# Fitting a nanobody to a NIPSNAP protein

How can one binder satisfy a surface where aromatic and aliphatic side chains lie among charges of both signs? Covering the oily groups is favorable, but any polar group that loses its water needs a new partner. This is the problem posed by a site spanning helices and strands of a NIPSNAP protein from Bacteroidota.

Target sequence: MKTLIAFFIISITSLSYGQTEKISMIDYVQVLNSNKAEALFYYQNNWEQLRIKAIEKGYIHSYQLLETEPTETEPYSFILITTYKNQLQFDASETNFNTLIEAGNGLKLMNKKKPGEFRKIISHNSAVIHWN

Starting nanobody: QVQLVESGGGLVQAGGSLRLSCAASGYNGRIYRMGWYRQAPGKERELVAGINWRSGGTYYADSVKGRFTISRDNAKNTVYLQMNSLKPEDTAVYYCAADEDNGGLMDYWGQGTQVTVSS

Predicted starting complex, target first:
């Protein structure tokens, strides 16, 4: 017996008035060892290129690659946002991104430094709800 | 800094099984996903199986679905590849890879372990 109908009904009734269906994932990136150029190149040529392709394929709604000034208590320099148009698109994200990665040409780096030398993810928000 | 160490490769007869292990150490962030790639002589490296570290979601290449199983041990930062019903075309160097970014490319690679399947 399939439980899909009951699950579908519950999903529809969970939306609040004024809330959109969009869902975002946000990563906060600390630059390491004064390597901002290496980190930016890495995100622009890998992370962002995947998102451009993902938009083309209808796998995500939008993305933002943002830079901020780090502070002692908030030491991140980049904020990476991936926005999905709804729960269905969000739930398919692992499959969809792996498909894009396999179709691609591998990791691009500015120089010989490896990703662990120039950045790390220090915080993550998943399932971020949208009111616009 | 991040080091991935594969083990479990070897020589096996067609129809046999092997279990590969990959342990991650020395990373300065959080692993987002891990996976297994393989490269046969004269061919490009291909993704065999992947696992999202946070959700547990998995991915398999069509050529291995139903025969290979990826799994994880979060406490050890280790991923496993159970390879059953092995065929000569599964012969390759198998590489463990890891990614710290959401939906990013694999950032770290192991040195590889040889799997040879004899007919």
């Amino acid at each position: 017996m399939k439980t899909l109908i009951a699950f579908f009904i519950i999903s529809i009734t969970s939306l609040s008035y004024g809330q959109t269906e969009k869902i975002s994932m946000i990563d906060y990136v600390q630059v390491l060892n004064s390597n901002k150029a290496e980190a930016l190149f890495y995100y622009q040529n890998n992370w962002e290129q995947l998102r451009i392709k993902a938009i083309e394929k209808g796998y995500i709604h939008s993305y933002q690659l943002l830079e901020t000034e780090p502070t002692e208590t908030e030491p991140y320099s980049f904020i990476l946002i991936t926005t999905y148009k709804n729960q269905l698109q969000f739930d398919a994200s692992e499959t969809n991104f792996n498909t894009l990665i396999e179709a691609g040409n591998g990791l691009k780096l500015m120089n010989k430094k490896k990703p662990g030398e120039f950045r790390k993810i220090i915080s993550h928000n998943s399932a971020v709800i949208h009111w616009n | 800094q991040v080091q991935l160490v594969e083990s479990g490769g070897g020589l096996v007869q067609a129809g046999g099984s092997l279990r590969l292990s990959c342990a991650a150490s020395g990373y300065n962030g959080r692993i987002y996903r891990m996976g297994w790639y393989r490269q046969a002589p004269g061919k490009e490296r291909e993704l065999v199986a992947g696992i999202n570290w946070r959700s547990g979601g998995t991915y398999y290449a069509d050529s291995v679905k139903g025969r290979f199983t990826i799994s994880r041990d979060n406490a050890k930062n280790t991923v496993y590849l159970q390879m059953n019903s092995l065929k000569p075309e599964d012969t390759a160097v198998y590489y463990c890879a890891a990614d710290e970014d959401n939906g990013g490319l694999m950032d770290y690679w192991g040195q590889g372990t040889q799997v040879t399947v004899s007919s």

All structures and outcomes here are model predictions, untested by experiment. Numbering runs sequentially along each chain, not by an antibody scheme. Every substitution is in the binder, and each trial is built on and compared with the parent, the best design so far.

## 1. D101A

Q: D101 in CDR3 hydrogen-bonds to target Y42 and Y43 and forms a salt bridge with target R119. Does D101A cost us anything in binding?

A: Yes, predicted binding falls, and the parent stays. The variant has no reliable pose, probably because alanine cannot replace the carboxylate's polar bonds.

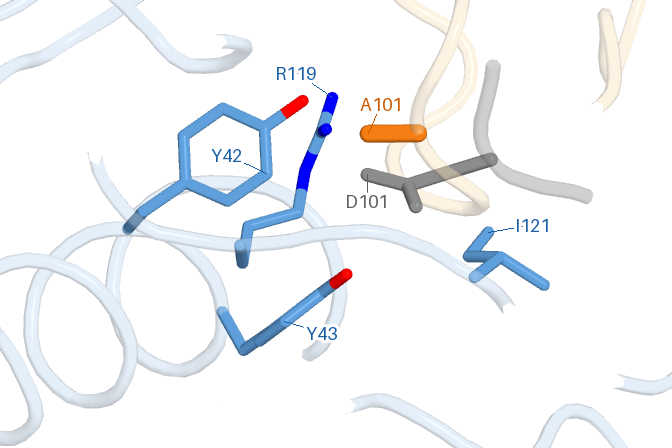
D101A beside target Y42, Y43 and R119, with the old side chain gray, the new one orange and target residues blue. Dashes in these pictures mark polar contacts in a single prediction; the discussion ignores those that don't recur across predictions.

## 2. N102A

Q: N102 in CDR3 rests against target M25, and its backbone bonds to target R51. So if I introduce N102A, does binding go down?

A: No, predicted binding holds about steady, and the parent is kept. The pose is uncertain, but the outcome suggests that the amide is dispensable.

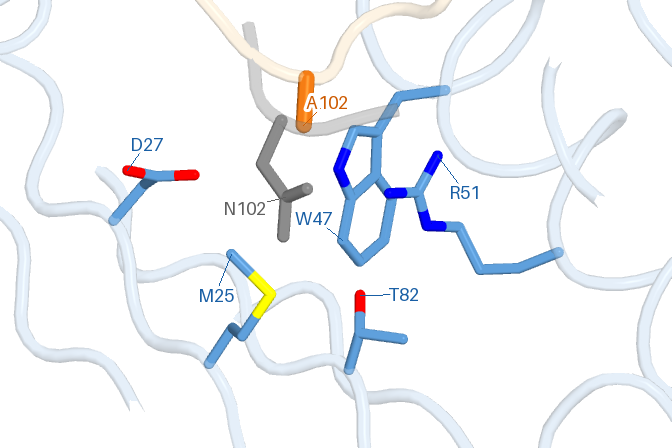
N102A with target M25, D27 and R51.

## 3. G29R and D107Y

Q: G29 in CDR1 grazes target I121, while D107 in CDR3 bonds to target Y42, touches target P115 and pairs with target R119. Would the G29R/D107Y variant be a stronger or a weaker candidate?

A: Weaker, the prediction suggests, so neither is kept. No dependable pose emerges. Added bulk at either position could be responsible.

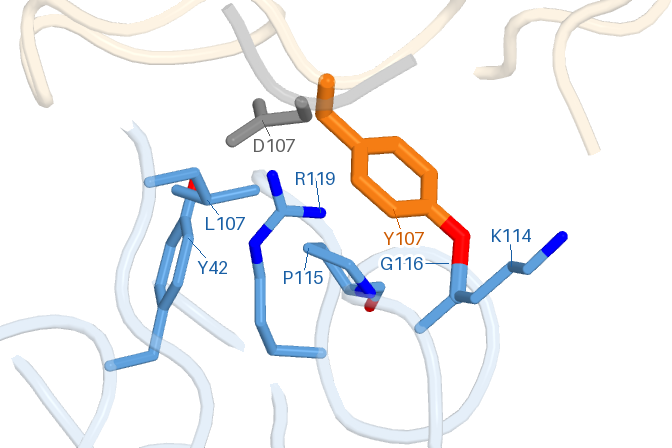
D107Y with target Y42, P115 and R119.

## 4. N102S

Q: Binder N102 still meets target M25 and R51. Does N102S cost us anything in binding?

A: No cost is predicted, and the parent stays. Serine keeps the backbone bond to target R51 and adds bonds to target D27, while binder Y108 loses its bond to target G116. These changes may offset each other.

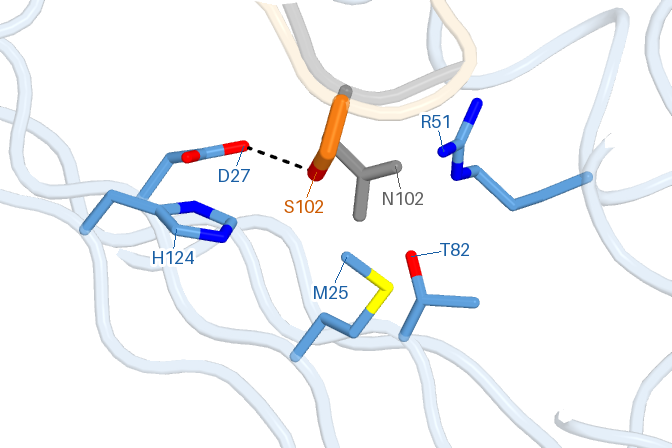
N102S with target M25, D27 and R51.

## 5. Y32R, R33A and G103R

Q: In CDR1, Y32 lies against target M25 and R33 bonds to target N98. G103 in CDR3 skims target L50, R51, F97 and I101. If I introduce Y32R, R33A and G103R, does binding go down?

A: Yes, it is predicted to drop, and all three are discarded. The variant cannot be placed reliably. An arginine near target R51 might be repelled, but no substitution is isolated here.

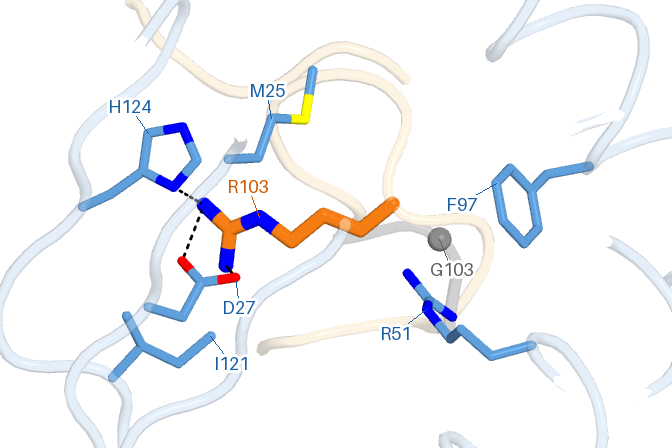
G103R with target D27, R51 and F97.

## 6. M106Y

Q: M106 in CDR3 only brushes target L107. Would the M106Y variant be a stronger or a weaker candidate?

A: Stronger, by prediction, and it becomes the parent. Tyrosine hydrogen-bonds to target N98 and packs against target I101. A ring with a polar tip seems to suit this mixed patch, outweighing the packing that binder Y108 loses at target G116.

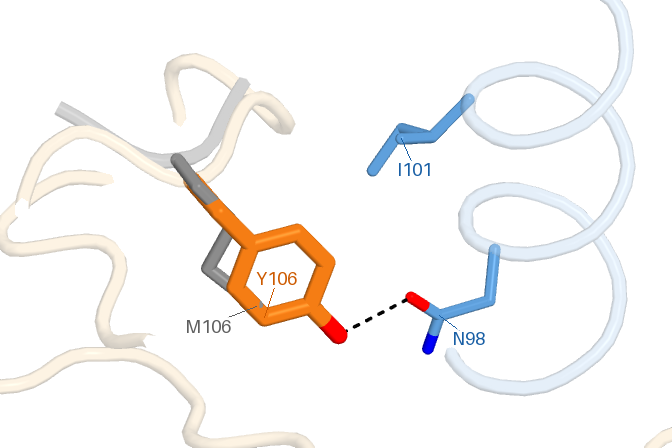
M106Y with target N98 and I101.

## 7. T58A, Y59R and D101E

Q: In CDR2, the T58 backbone bonds to target T95, and Y59 covers target T95 and N98. Binder D101 engages target Y43, R119 and I121. Do T58A, Y59R and D101E cost us anything?

A: Yes, a large loss of binding is predicted, with no trustworthy pose, so the parent stays. Glutamate keeps the charge but may reach too far, and losing the aromatic ring could also matter.

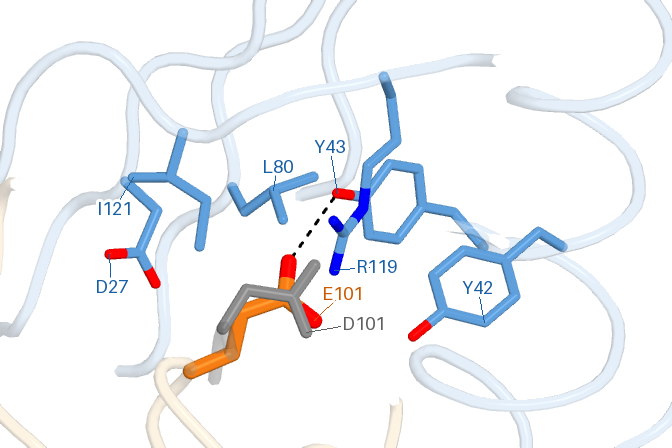
D101E with target Y42, Y43, R119 and I121.

## 8. Y32K and Y106H

Q: Binder Y32 contacts target M25, and binder Y106 engages target N98 and I101. If I introduce Y32K and Y106H, does binding go down?

A: Yes, predicted binding drops sharply, and both are discarded. The pose is unresolved. Histidine may be too short to replace tyrosine, though the lysine could share the blame.

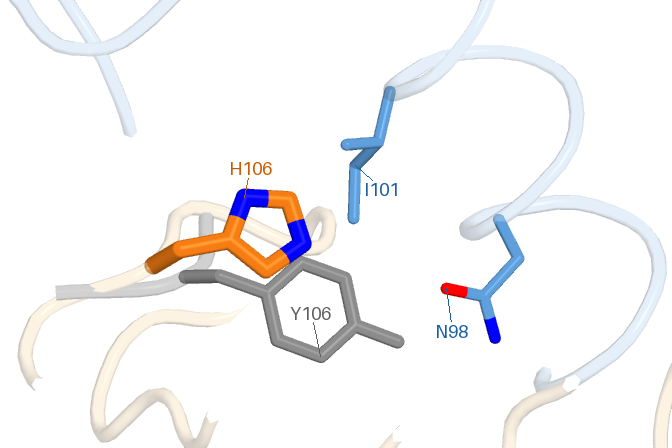
Y106H with target N98 and I101, the variant laid onto the earlier design's pose.

## 9. G104V

Q: G104 in CDR3 scarcely reaches target L50 and I101. Would the G104V variant be a stronger or a weaker candidate?

A: Neither; it is predicted to be about equivalent, and the parent stays. Valine nestles against target Y42 and W47, but binder L105 loses contact with target L50, so one hydrophobic contact may simply replace another.

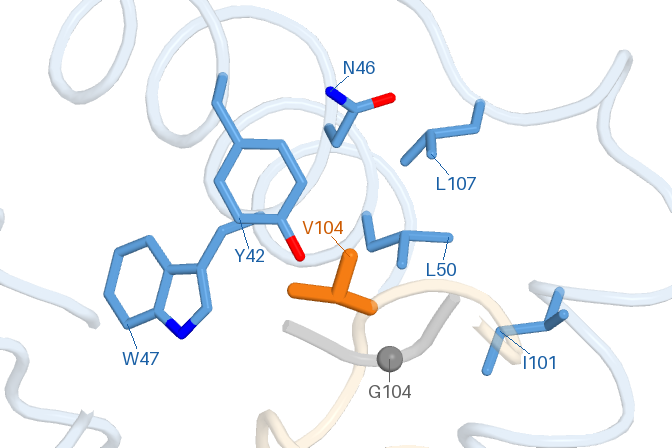
G104V with target Y42, W47 and L50.

## 10. R30D and G57S

Q: R30 in CDR1 leans on target H124, and G57 in CDR2 grazes target E94. Do R30D and G57S cost us anything?

A: No, modelled binding holds, though neither is carried forward. The aspartate only brushes target I121, while the serine packs against target E94. A small loss and a small gain may cancel.

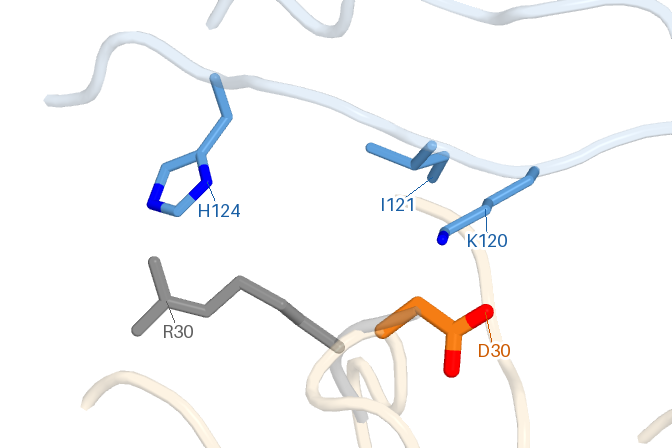
R30D with target K120, I121 and H124.

## 11. D107V

Q: Binder D107 bonds to target Y42, touches target P115 and forms a salt bridge with target R119. So if I introduce D107V, does binding go down?

A: No, it is predicted to hold steady, and the parent stays. Valine packs against target Y42, L107 and P115. Nonpolar contact apparently compensates for the lost bonds, so this position need not be charged.

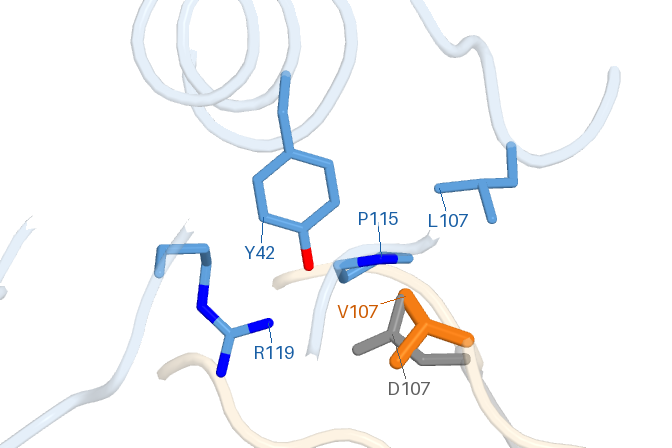
D107V with target Y42, L107, P115 and R119.

## 12. R33N, N102A and G103Y

Q: Binder R33 now forms a salt bridge with target E94. The backbone of binder N102 bonds to target W47 and R51, both of which binder G103 skims. Would the R33N/N102A/G103Y variant be stronger or weaker?

A: Far weaker, by prediction, and it is set aside without a credible pose. N102A alone is tolerated in trial 2, so the lost salt bridge is a plausible cause, as is the combination itself.

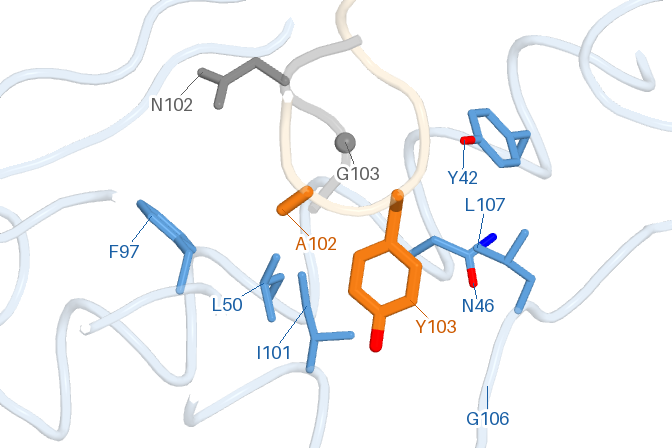
G103Y and N102A with target Y42, L50, F97 and I101.

## 13. Y32T, W53R and G103Y

Q: Binder Y32 touches target M25, W53 in CDR2 has no lasting contact, and binder G103 skims target W47, L50 and R51. Do Y32T, W53R and G103Y cost us anything?

A: No, predicted binding improves, and this becomes the parent. Binder Y103 hydrogen-bonds to target S93 and E94, packs against target F97, and bonds through its backbone to target R51. Binder R33 and E100 gain bonds to target N98 and I121, respectively. Neither T32 nor R53 of the binder steadily touches the target, which suggests a role for the tyrosine without isolating it. Trial 12 shows that its company matters.

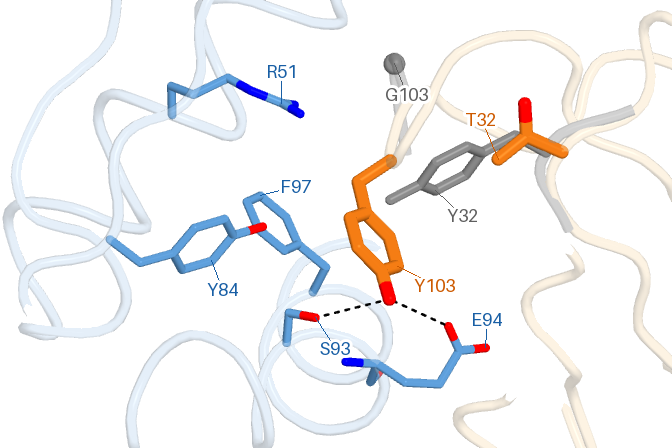
G103Y and Y32T with target R51, S93, E94 and F97, the old binder laid onto the new pose.

## 14. N52S, G57S and E100Q

Q: N52 and G57 in CDR2 lightly touch target E94. E100 in CDR3 pairs with target R119 and bonds to the backbone of target I121. If I introduce N52S, G57S and E100Q, does binding go down?

A: Yes, computed binding drops, and the parent stays. Both serines lie by target E94. Glutamine hydrogen-bonds to target R119 but gives up the salt bridge and the hold on target I121. That may explain the decline, although framework Y37 and L47 also lose contacts with target E102.

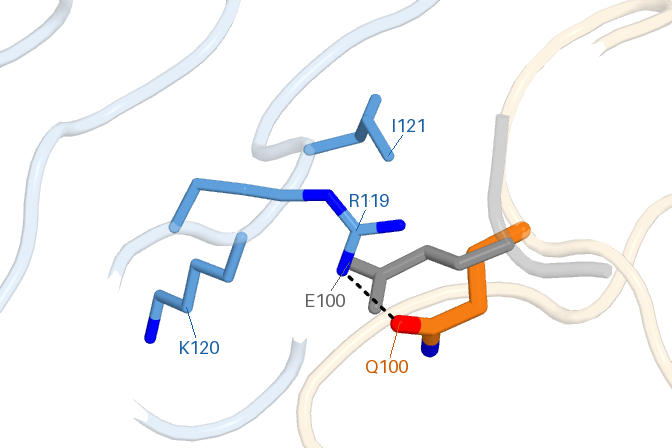
E100Q with target R119, K120 and I121.

## 15. G57S and G104V

Q: Binder G57 grazes target E94, and binder G104 grazes target L50 and I101. Would the G57S/G104V variant be a stronger or a weaker candidate?

A: Stronger, the prediction suggests, and both pass into the parent. Serine bonds to the backbone of target D91 and E94, and valine lies against target Y42 and W47. The backbones of binder I51 and N52 gain bonds to target E94, while binder L47 and Y59 lose some contacts. Neither substitution brings a gain in earlier trials, so the benefit may depend on their pairing or on this parent.

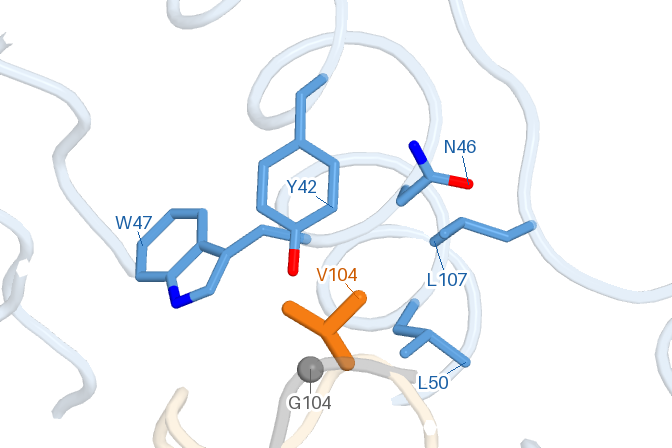
G104V with target Y42, W47 and L50.

## 16. N52S, E100Q and N102A

Q: The backbone of binder N52 bonds to target E94, binder E100 holds target R119 and I121, and binder N102 meets target M25 and R51. Do N52S, E100Q and N102A cost us anything?

A: Yes, predicted binding falls steeply, and the parent stays. No convincing pose is found. N52S and E100Q recur from trial 14, casting suspicion on the lost charge, but their effects cannot be separated.

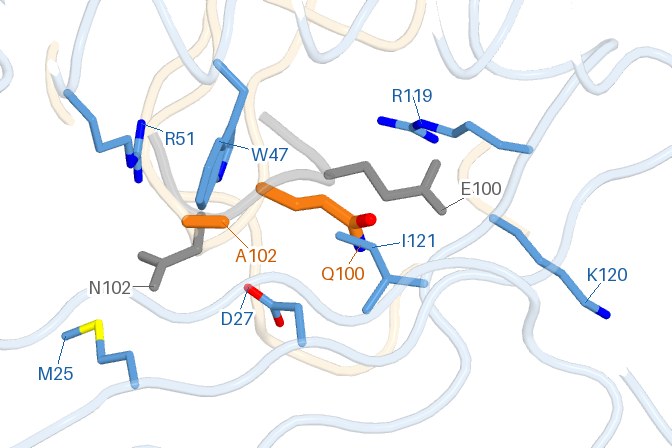
N102A and E100Q with target M25, R51, R119 and I121.

## 17. Y27R and V104A

Q: Y27 in CDR1 brushes target K120, and binder V104 sits against target Y42 and W47. If I introduce Y27R and V104A, does binding go down?

A: Yes, it is expected to drop, so neither is kept. Arginine reaches target G116 and K120 but approaches the like charge of target R119. Alanine loses target W47 and hardly meets target Y42. Repulsion, poorer packing or both could be responsible.

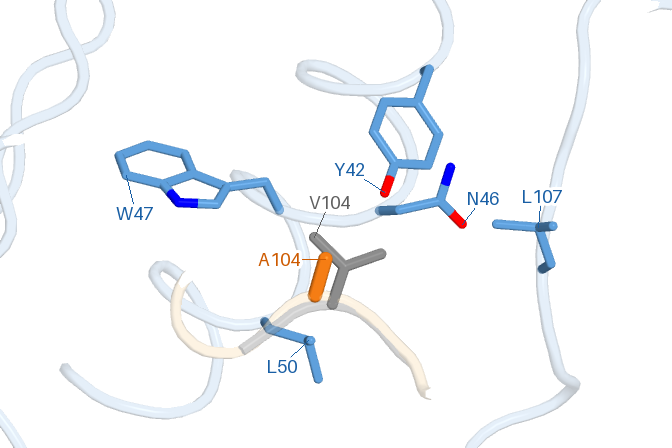
V104A with target Y42, W47 and L50.

## 18. N28V and N102W

Q: N28 in CDR1 skims target K120, while binder N102 contacts target M25 and R51. Would the N28V/N102W variant be a stronger or a weaker candidate?

A: Much weaker, by prediction, and the parent stays. The variant has no settled pose. Binder position 102 accepts alanine and serine but may lack room for tryptophan, though N28V could contribute.

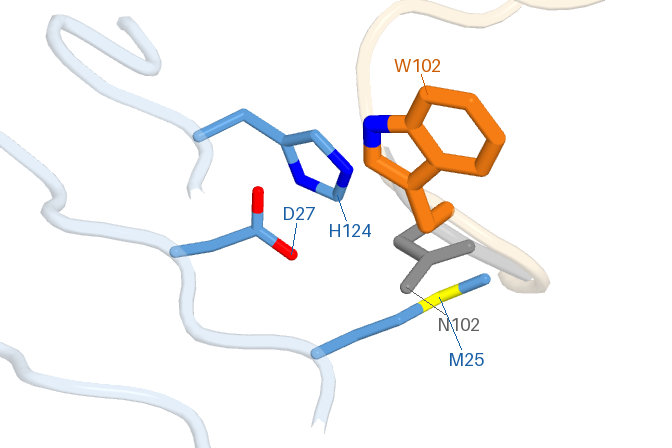
N102W with target M25, D27 and H124.

## What this target wants

The best design comes from trial 15 and carries Y32T, W53R, G57S, G103Y, G104V and M106Y. It is predicted to bind far better than the start, with a confidently modelled interface.

Final sequence: QVQLVESGGGLVQAGGSLRLSCAASGYNGRITRMGWYRQAPGKERELVAGINRRSGSTYYADSVKGRFTISRDNAKNTVYLQMNSLKPEDTAVYYCAADEDNYVLYDYWGQGTQVTVSS

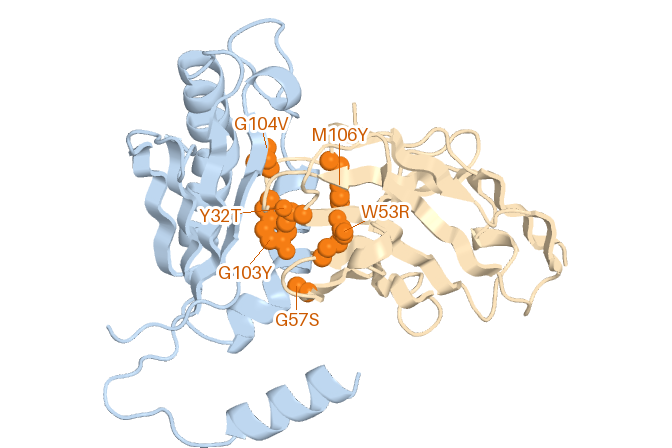
The final complex, with the target pale blue, the binder pale orange and side chains that differ from the start as orange spheres.

The predictions favor an interface carried largely by CDR3. Acidic side chains at binder positions 100 and 101 face target R119, and the aspartate at 101 also bonds to target Y42 and Y43. Tyrosine is favored at binder position 106, the only gain traced to a single substitution, although its hydrogen bond shifts to target E94 in the final design. In combination with other changes, the predictions also favor tyrosine at binder position 103, against target S93, E94 and F97, and valine at 104, against target Y42 and W47.

The other loops converge on target E94, through a salt bridge from binder R33 and hydrogen bonds from binder S57 and the CDR2 backbone. There is some freedom at binder position 102, which accepts small residues, and at 107, which accepts valine.

The predictions disfavor removing the carboxylate of binder D101. Less certainly, because these substitutions come in groups, they also argue against lengthening that side chain, neutralizing binder E100, replacing binder R33, shrinking binder V104, putting a bulky ring at binder position 102 or 107, and bringing positive charge close to target R119.